Designing a minibinder against the restriction endonuclease subunit S from Lactobacillales

Target, restriction endonuclease subunit S from Lactobacillales (possibly one domain of it): KENIGFSNSTLFKLPSSWCYVKFGGLVLFNIGKTPPRSEPNYWGDDIPWVSISDMSNNGHIFKTKEYLSDFAINQKKVKIASAGTLLMSFKLTIGKVALEVPASHNEAIISIFPYGDKENIIRDYLMRFLPLISTTGNSKDAIKGKTLNSTSISGLLIPISNYREMKDIVTKVDLLFEKVTQLYY
Starting binder, 68 residues: MVTLEKFLEVATYVVFKPLIYNQKDSPFSPEELEDILREAVDIYDPDDFDDDDIKILAKLIQEVWDDQ

The predicted pose of the binder on its target:
Amino acid sequence: KENIGFSNSTLFKLPSSWCYVKFGGLVLFNIGKTPPRSEPNYWGDDIPWVSISDMSNNGHIFKTKEYLSDFAINQKKVKIASAGTLLMSFKLTIGKVALEVPASHNEAIISIFPYGDKENIIRDYLMRFLPLISTTGNSKDAIKGKTLNSTSISGLLIPISNYREMKDIVTKVDLLFEKVTQLYY
Amino acid sequence: MVTLEKFLEVATYVVFKPLIYNQKDSPFSPEELEDILREAVDIYDPDDFDDDDIKILAKLIQEVWDDQ
């Protein structure tokens, strides 16, 4: 039934122009892989390979602590996500980050490809919204710190509207972040 | 005032509701925003996020709407 650790009743009551959709109906996502560490031919300095230690809240990834070789790609041990791709961990309290370079990632992380999102409106919206799911309605509960699975991630309910409204929300959140950041200078 | 990271975390977690309901103009007075934020702070219980932080955040939220 519910695989996400909290119910729909913990989400926002929505205005009539908004509706909830399942994450799996909004995006395609890919789970990463860890090539065997005992096989040095898979590791090198060709392709960044993202692990949890490379991720941060609202961050961007330009480089990683570990890299794979082109051999790992040629042997189809991993897939590469293009620059601009949003990454998320199965542990929802970990930040959401956008790739600034092509990269692969381990199995604790998914790469997210919103359907029909040529201008990254849904990507940017998800980057701002997804952190709320781990804390909405029940921040002290079992979902905090829990590792979800692909089924429960696919079932997460995402409030959406038309592209203009979602883009406007992102703009306002980003401006607020800028103003808050200025308080600390 | 709390750390920047904590302030942004609270801001992210608690402001989506007002943004969803009022994308063009704020439906809330500054006092109403403060009440919404106090409720959210009780839920998330961030360390040392006090009344001054709430007032600052509510004011910044209102400024974002006013820039429209």

The structures and the binding verdicts here are all computed, resting on a modelled interface score, and none has been measured.

1. Problem: Helix 1 of the binder sets Leu8 against the target's Phe177 and Val180, while Glu5 has no steady partner. What do the mutations E5D and L8I do together?
Solution: The design is rated level with the starting binder, which remains the best design so far. Ile8 keeps both contacts and Asp5 still finds none. Each swap preserves character, greasy for greasy and acid for acid, which probably explains the small effect.

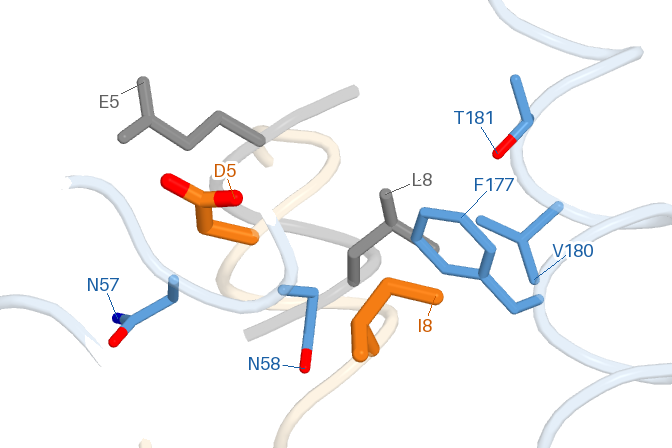
Close-up of L8I and E5D, with the old side chains gray, the new ones orange and the target's residues blue, including Phe177, Val180 and Asn57. Each close-up shows one of several predicted models, with close polar atoms joined by dashes; the text goes by what most predictions agree on, which may be fewer bonds.

2. Problem: Val15, on helix 1, makes slight contact with the target's Leu176. What does V15R do?
Solution: This design is less likely to bind, by the model, and is set aside. Arg15 rests on the target's Val173, but elsewhere the binder's Ile20 and Tyr21 lose Pro15, and its Asp67 loses a salt bridge with Lys179. A likely reason is that a charged side chain suits this greasy patch poorly.

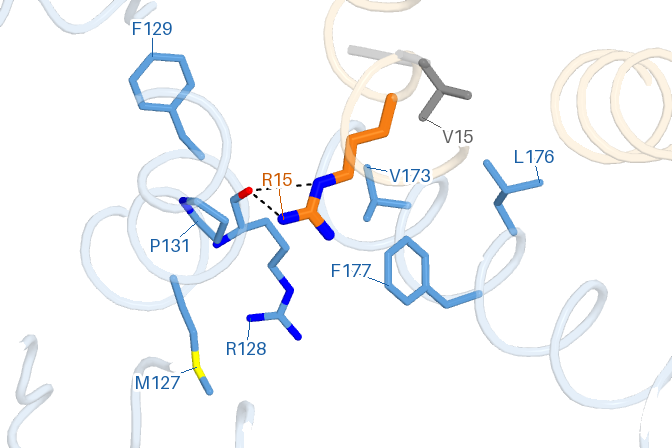
Close-up of V15R near the target's Val173, Leu176 and Phe177.

3. Problem: Ala11, on helix 1, sits against the target's Leu176. How does A11S compare?
Solution: The calculation sees no real difference, so Ala11 stays. Ser11 keeps the contact with Leu176. The two side chains are both small, which may be why the exchange is tolerated.

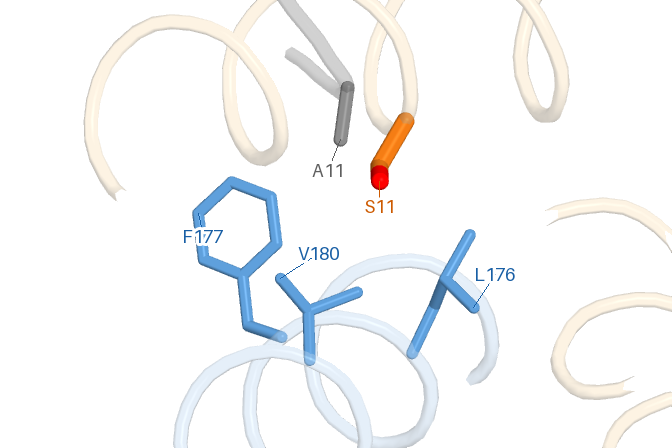
Close-up of A11S beside the target's Leu176, Phe177 and Val180.

4. Problem: Phe16, on helix 1, fills a pocket of the target's Phe12, Tyr125, Arg128, Phe129, Leu132 and Ile169. What follows from F16V combined with I43M on helix 2, D67Y on helix 3 and Q68L at the tail?
Solution: The design is strongly disfavored by the calculation, and the best design so far is unchanged. Its modelled placement is too uncertain for the new contacts to be read. Val16 is much smaller than Phe and may leave the pocket underfilled, but D67Y and Q68L also replace residues that touch Lys179 and Lys172, so the blame can't be assigned.

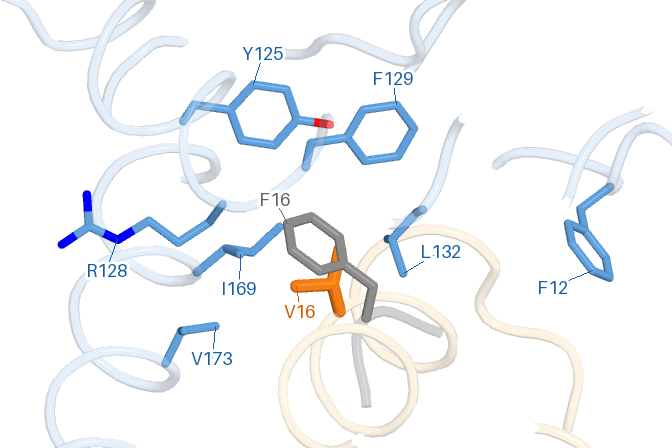
Close-up of F16V among the target's Tyr125, Phe129, Leu132 and Ile169.

5. Problem: Leu19, near the end of helix 1, packs against the target's Ile169 and Lys172. What does L19Y change?
Solution: It outperforms the starting binder in silico and becomes the best design so far. Tyr19 keeps both contacts, adds packing on Asp168, and hydrogen-bonds with Asp168 and Lys172. Tyrosine offers both a ring and a polar group, which plausibly suits a site where greasy and charged residues meet.

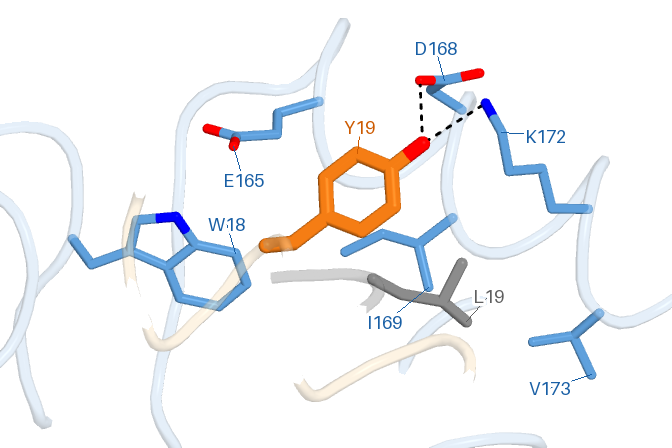
Close-up of L19Y with the target's Asp168, Ile169 and Lys172.

6. Problem: Lys17, on helix 1, has no steady target contact in the new model. Does K17Y alter the prediction?
Solution: Hardly at all: the score puts the two designs side by side, and Lys17 is kept. Tyr17 finds no steady contact either, which fits the flat result. The binder's Glu5 does gain a hydrogen bond to the target's Asn57, with no visible benefit.

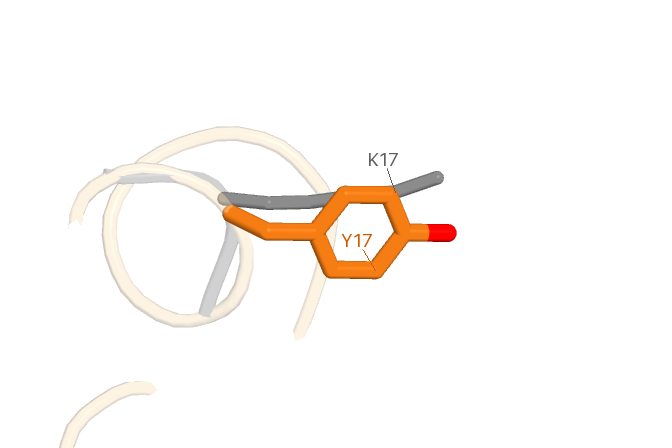
Close-up of K17Y, where no target residue is close enough to be drawn.

7. Problem: What happens when V15L, F16V and Y19M on helix 1 are joined by I56F on helix 3? In the best design so far, Val15 touches the target's Val173, Phe16 fills its aromatic pocket, Tyr19 bonds with Asp168 and Lys172, and Ile56 lightly meets Leu183.
Solution: The design is far inferior by the score and is dropped. Its modelled pose is too unsure to give new contacts. Two aromatic rings disappear from helix 1, a plausible cause, though the four mutations can't be separated.

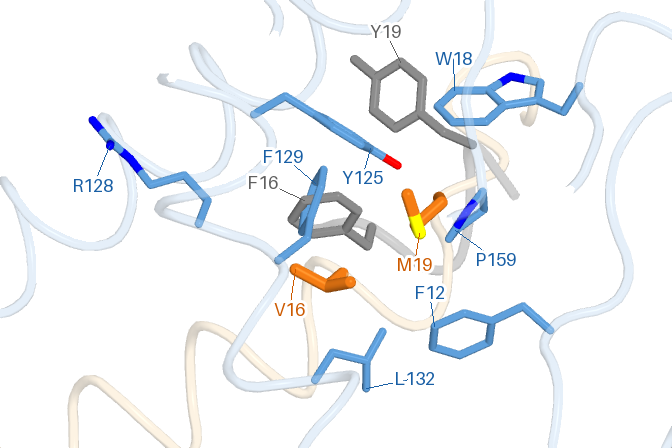
Close-up of Y19M and F16V near the target's Phe12, Tyr125, Phe129 and Leu132.

8. Problem: Thr3, in the leading loop, hydrogen-bonds through its backbone to the target's Tyr184, and Leu57 on helix 3 lightly touches Leu176 and Val180. What do T3M and L57N do?
Solution: Together they make the design much less likely to bind, by the model, so neither is carried forward. Asn57 gains a hydrogen bond to Tyr184, but the backbone bonds from the binder's residues 2 and 3 to that same tyrosine vanish. Losing this anchor may matter, and so may placing a polar group near greasy residues; the pair doesn't say which.

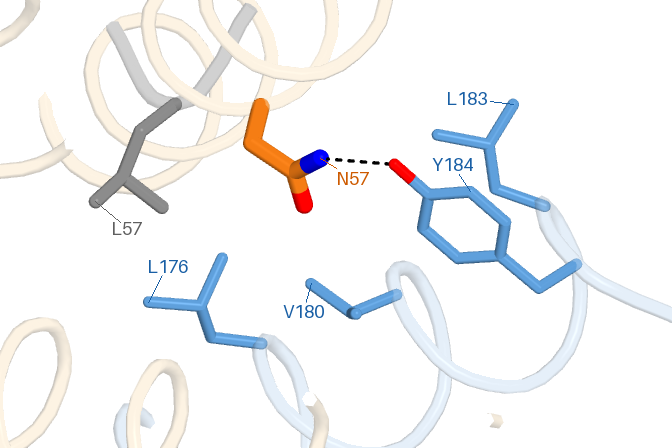
Close-up of L57N with the target's Leu176, Val180, Leu183 and Tyr184.

9. Problem: Three mutations fall on helix 1, E9R, A11E and F16M, and one on helix 2, I43V. How does the set fare?
Solution: It underperforms badly in silico, and the best design so far stands. Met16 keeps only Tyr125 and Phe129 of the target's pocket, losing Arg128, Leu132 and Ile169. Glu11 only grazes Val173, Leu176 and Phe177, where a charge is probably unwelcome. Arg9 and Val43 make only light contacts, and no single change can be held responsible.

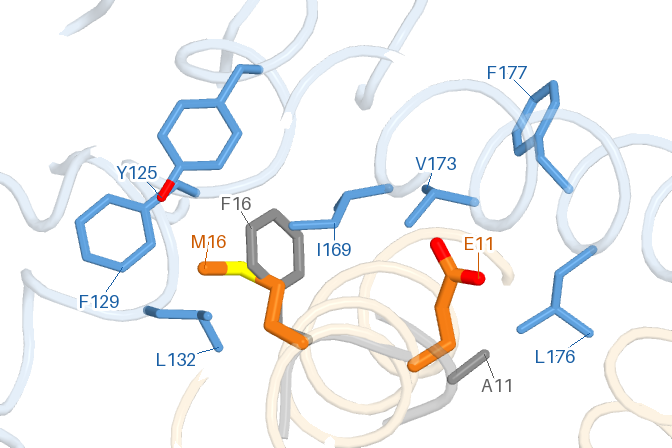
Close-up of F16M and A11E near the target's Tyr125, Phe129, Leu132 and Leu176.

10. Problem: What if L8K and Y19F on helix 1 are combined with Y44L on helix 2 and W65F on helix 3?
Solution: The combination is favored by the calculation, and all four mutations enter the best design so far. Lys8 keeps Phe177 but loses Val180. Phe19 gives up its hydrogen bonds yet still packs on Asp168, Ile169 and Lys172, and adds Glu165. Leu44 loses a side-chain hydrogen bond to the backbone of Leu132, while Phe65 stays on Lys172. These contacts don't clearly explain the gain, and no mutation can claim it alone.

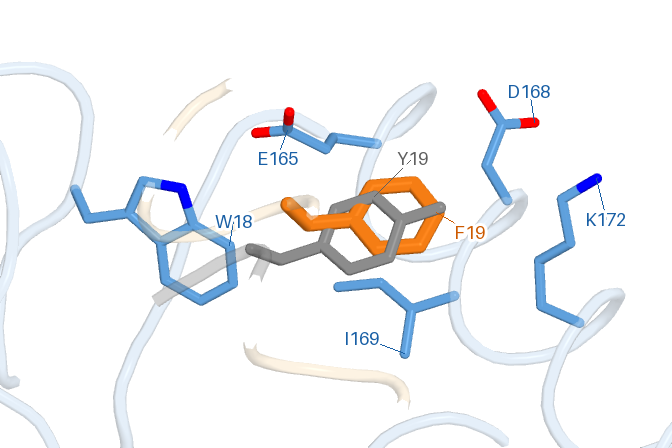
Close-up of Y19F with the target's Glu165, Asp168, Ile169 and Lys172.

11. Problem: Can larger or longer side chains do more? The set is F16W and K17R on helix 1, I43M on helix 2 and L60F on helix 3.
Solution: The design is inferior by the score and isn't adopted. Trp16 gains a hydrogen bond to the target's Tyr125 and touches Ile133 and Pro159, but loses Trp18 and Ile169. Phe60 adds Leu183 to its contacts, while Arg17 and Met43 offer little. Trp16 may be too bulky for the pocket, though the contacts alone don't settle it.

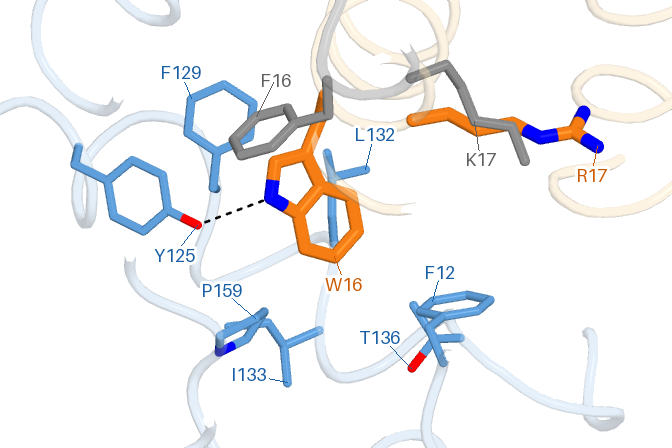
Close-up of F16W and K17R with the target's Phe12, Tyr125, Phe129 and Leu132.

12. Problem: Ile43, on helix 2, lightly touches the target's Leu11 and Thr136. What does I43T do on its own?
Solution: Its predicted standing is essentially unchanged, and Ile43 remains. Thr43 trades those light touches for another, on Asn138. With so little contact before or after, a flat result is unsurprising.

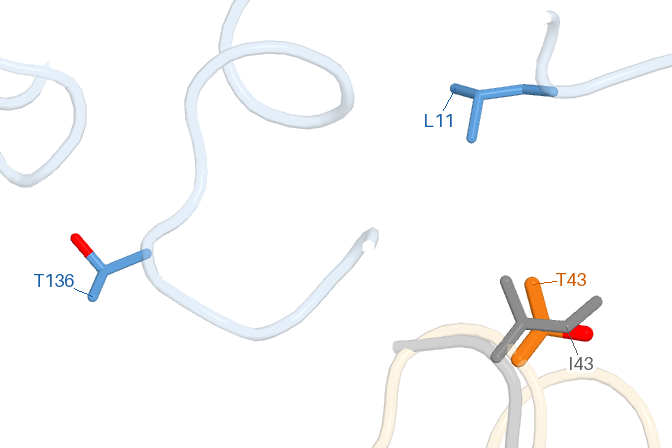
Close-up of I43T near the target's Leu11 and Thr136.

13. Problem: Glu9, on helix 1, packs on and hydrogen-bonds to the target's Thr135. What happens when E9L is paired with F19Y, which restores tyrosine at position 19?
Solution: The pair is superior by the score, and both mutations are carried forward. Leu9 packs on Pro131, Leu132 and Thr135, a good match for a mostly greasy surface. Tyr19 regains a hydrogen bond to Asp168 but no longer packs on Lys172. The two effects aren't separated here.

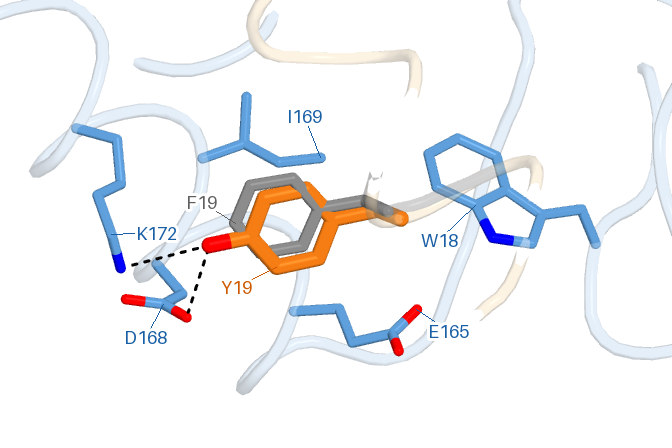
Close-up of F19Y with the target's Glu165, Asp168, Ile169 and Lys172.

14. Problem: What do M1L in the leading loop, K8S on helix 1, I61Y on helix 3 and Q68D at the tail do together?
Solution: They are heavily disfavored by the calculation, and all four are left out. Leu1 loses the target's Tyr184, and the backbone hydrogen bonds from the binder's Val2 and Thr3 to it go too. Asp68 loses Lys172, whereas Ser8 and Tyr61 keep Phe177 and Leu176. The loosened leading loop is a reasonable suspect, not a proven one.

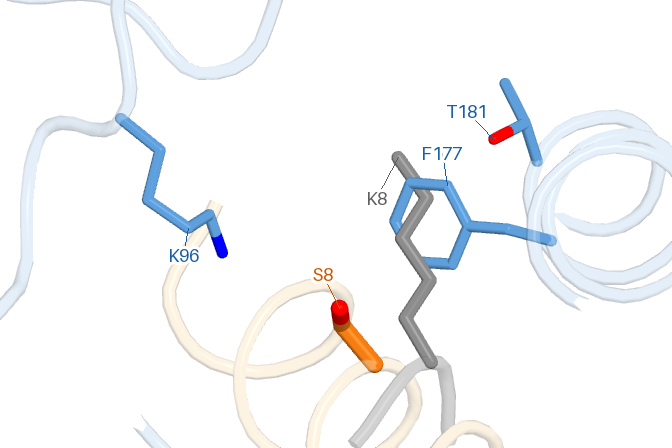
Close-up of K8S near the target's Phe177 and Thr181.

15. Problem: Val64, on helix 3, packs on the target's Lys172, Leu175, Leu176 and Lys179. How does V64D do alongside Y13V on helix 1, I43Y on helix 2 and I61W on helix 3?
Solution: The design is far less likely to bind, by the model, so the best design so far holds. Tyr43 gains a side-chain hydrogen bond to the backbone of Leu11, and Trp61 keeps Leu176. Val13, however, swaps Leu11 and Phe12 for Leu132, and Asp64 only grazes its neighbors. An acid probably sits badly against the leucines, even with lysines nearby, but the mutations came as a group.

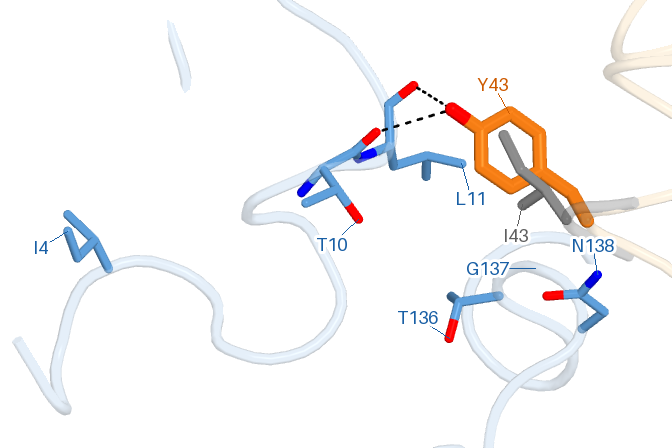
Close-up of I43Y with the target's Leu11, Thr136 and Gly137.

16. Problem: Phe7, on helix 1, packs on the target's Val180, Leu183 and Tyr184. What do F7I, L44V on helix 2, D47F in a loop and I61K on helix 3 bring?
Solution: The set is greatly inferior by the score and is rejected. Ile7 loses Leu183, Val44 loses Leu132, Lys61 barely meets Leu176, and Phe47 touches nothing steadily. The leading loop's backbone bonds to Tyr184 disappear as well. Weaker greasy packing is the likely theme, with no single culprit.

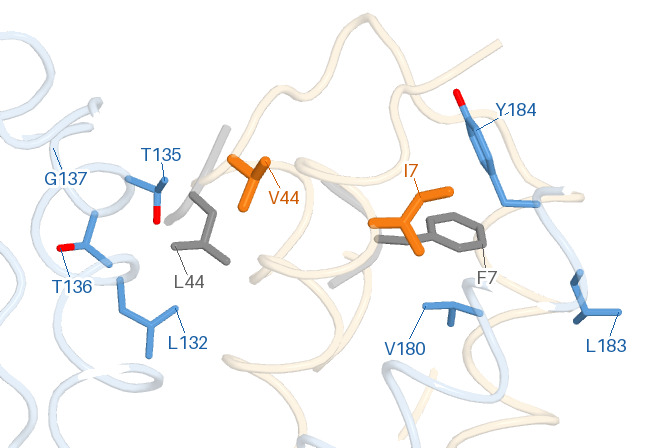
Close-up of F7I and L44V with the target's Leu132, Val180, Leu183 and Tyr184.

17. Problem: Leu9 now packs on the target's Pro131, Leu132 and Thr135. What does L9R do alone?
Solution: The model rates it on a par with the best design so far, so Leu9 stays. Arg9 keeps Thr135 and hydrogen-bonds through its side chain to the backbone of Pro131 and Leu132. Those polar bonds may make up for the lost greasy packing.

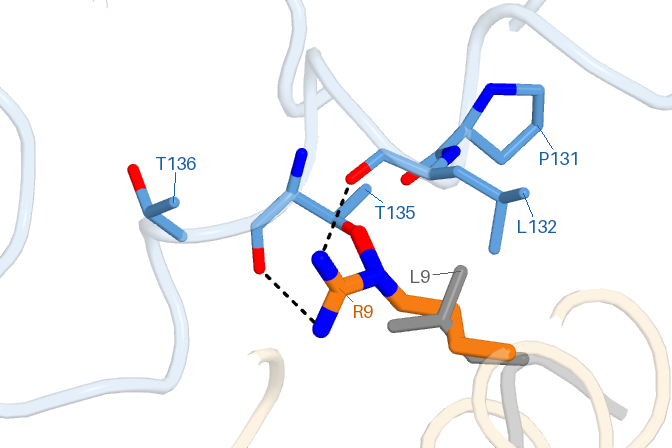
Close-up of L9R with the target's Pro131, Leu132 and Thr135.

The overall best is the design from problem 13. It differs from the starting binder by L8K, E9L, L19Y, Y44L and W65F, and is predicted to be a far better binder.

Final binder: MVTLEKFKLVATYVVFKPYIYNQKDSPFSPEELEDILREAVDILDPDDFDDDDIKILAKLIQEVFDDQ

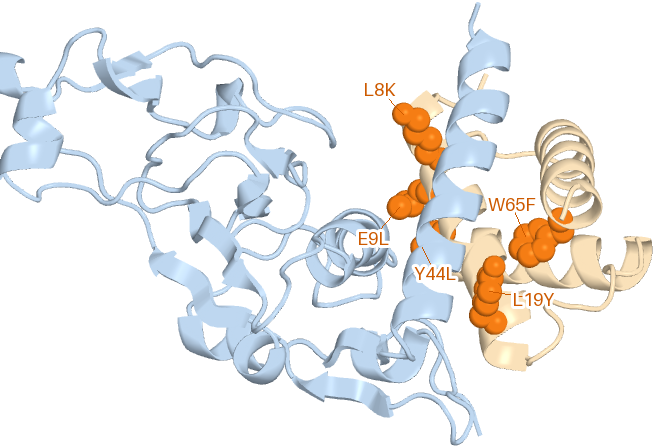
The whole final complex, with the target pale blue, the binder pale orange and the side chains that differ from the start shown as orange spheres.

What this target wants from a binder

The predictions favor a greasy helix 1 with an aromatic at position 16, set in the pocket of Phe12, Trp18, Tyr125, Phe129, Leu132 and Ile169. Valine, methionine and tryptophan there all appear in losing designs, though always with other mutations. Position 19 favors a ring: tyrosine beats leucine on its own, and phenylalanine also appears in a winning set. Position 15 is best kept small and greasy, since arginine alone lowers the prediction.

Position 11 accepts alanine or serine, and position 9 leucine or arginine. Positions 17 and 43 tolerate the single changes tried, so they offer little leverage. With less certainty, because the mutations came in groups, the predictions favor keeping Phe7 and Val64 greasy and preserving the leading loop's backbone bonds to Tyr184. The things to avoid are a charge pressed against the Val173 and Leu176 patch and a shrunken side chain in the aromatic pocket.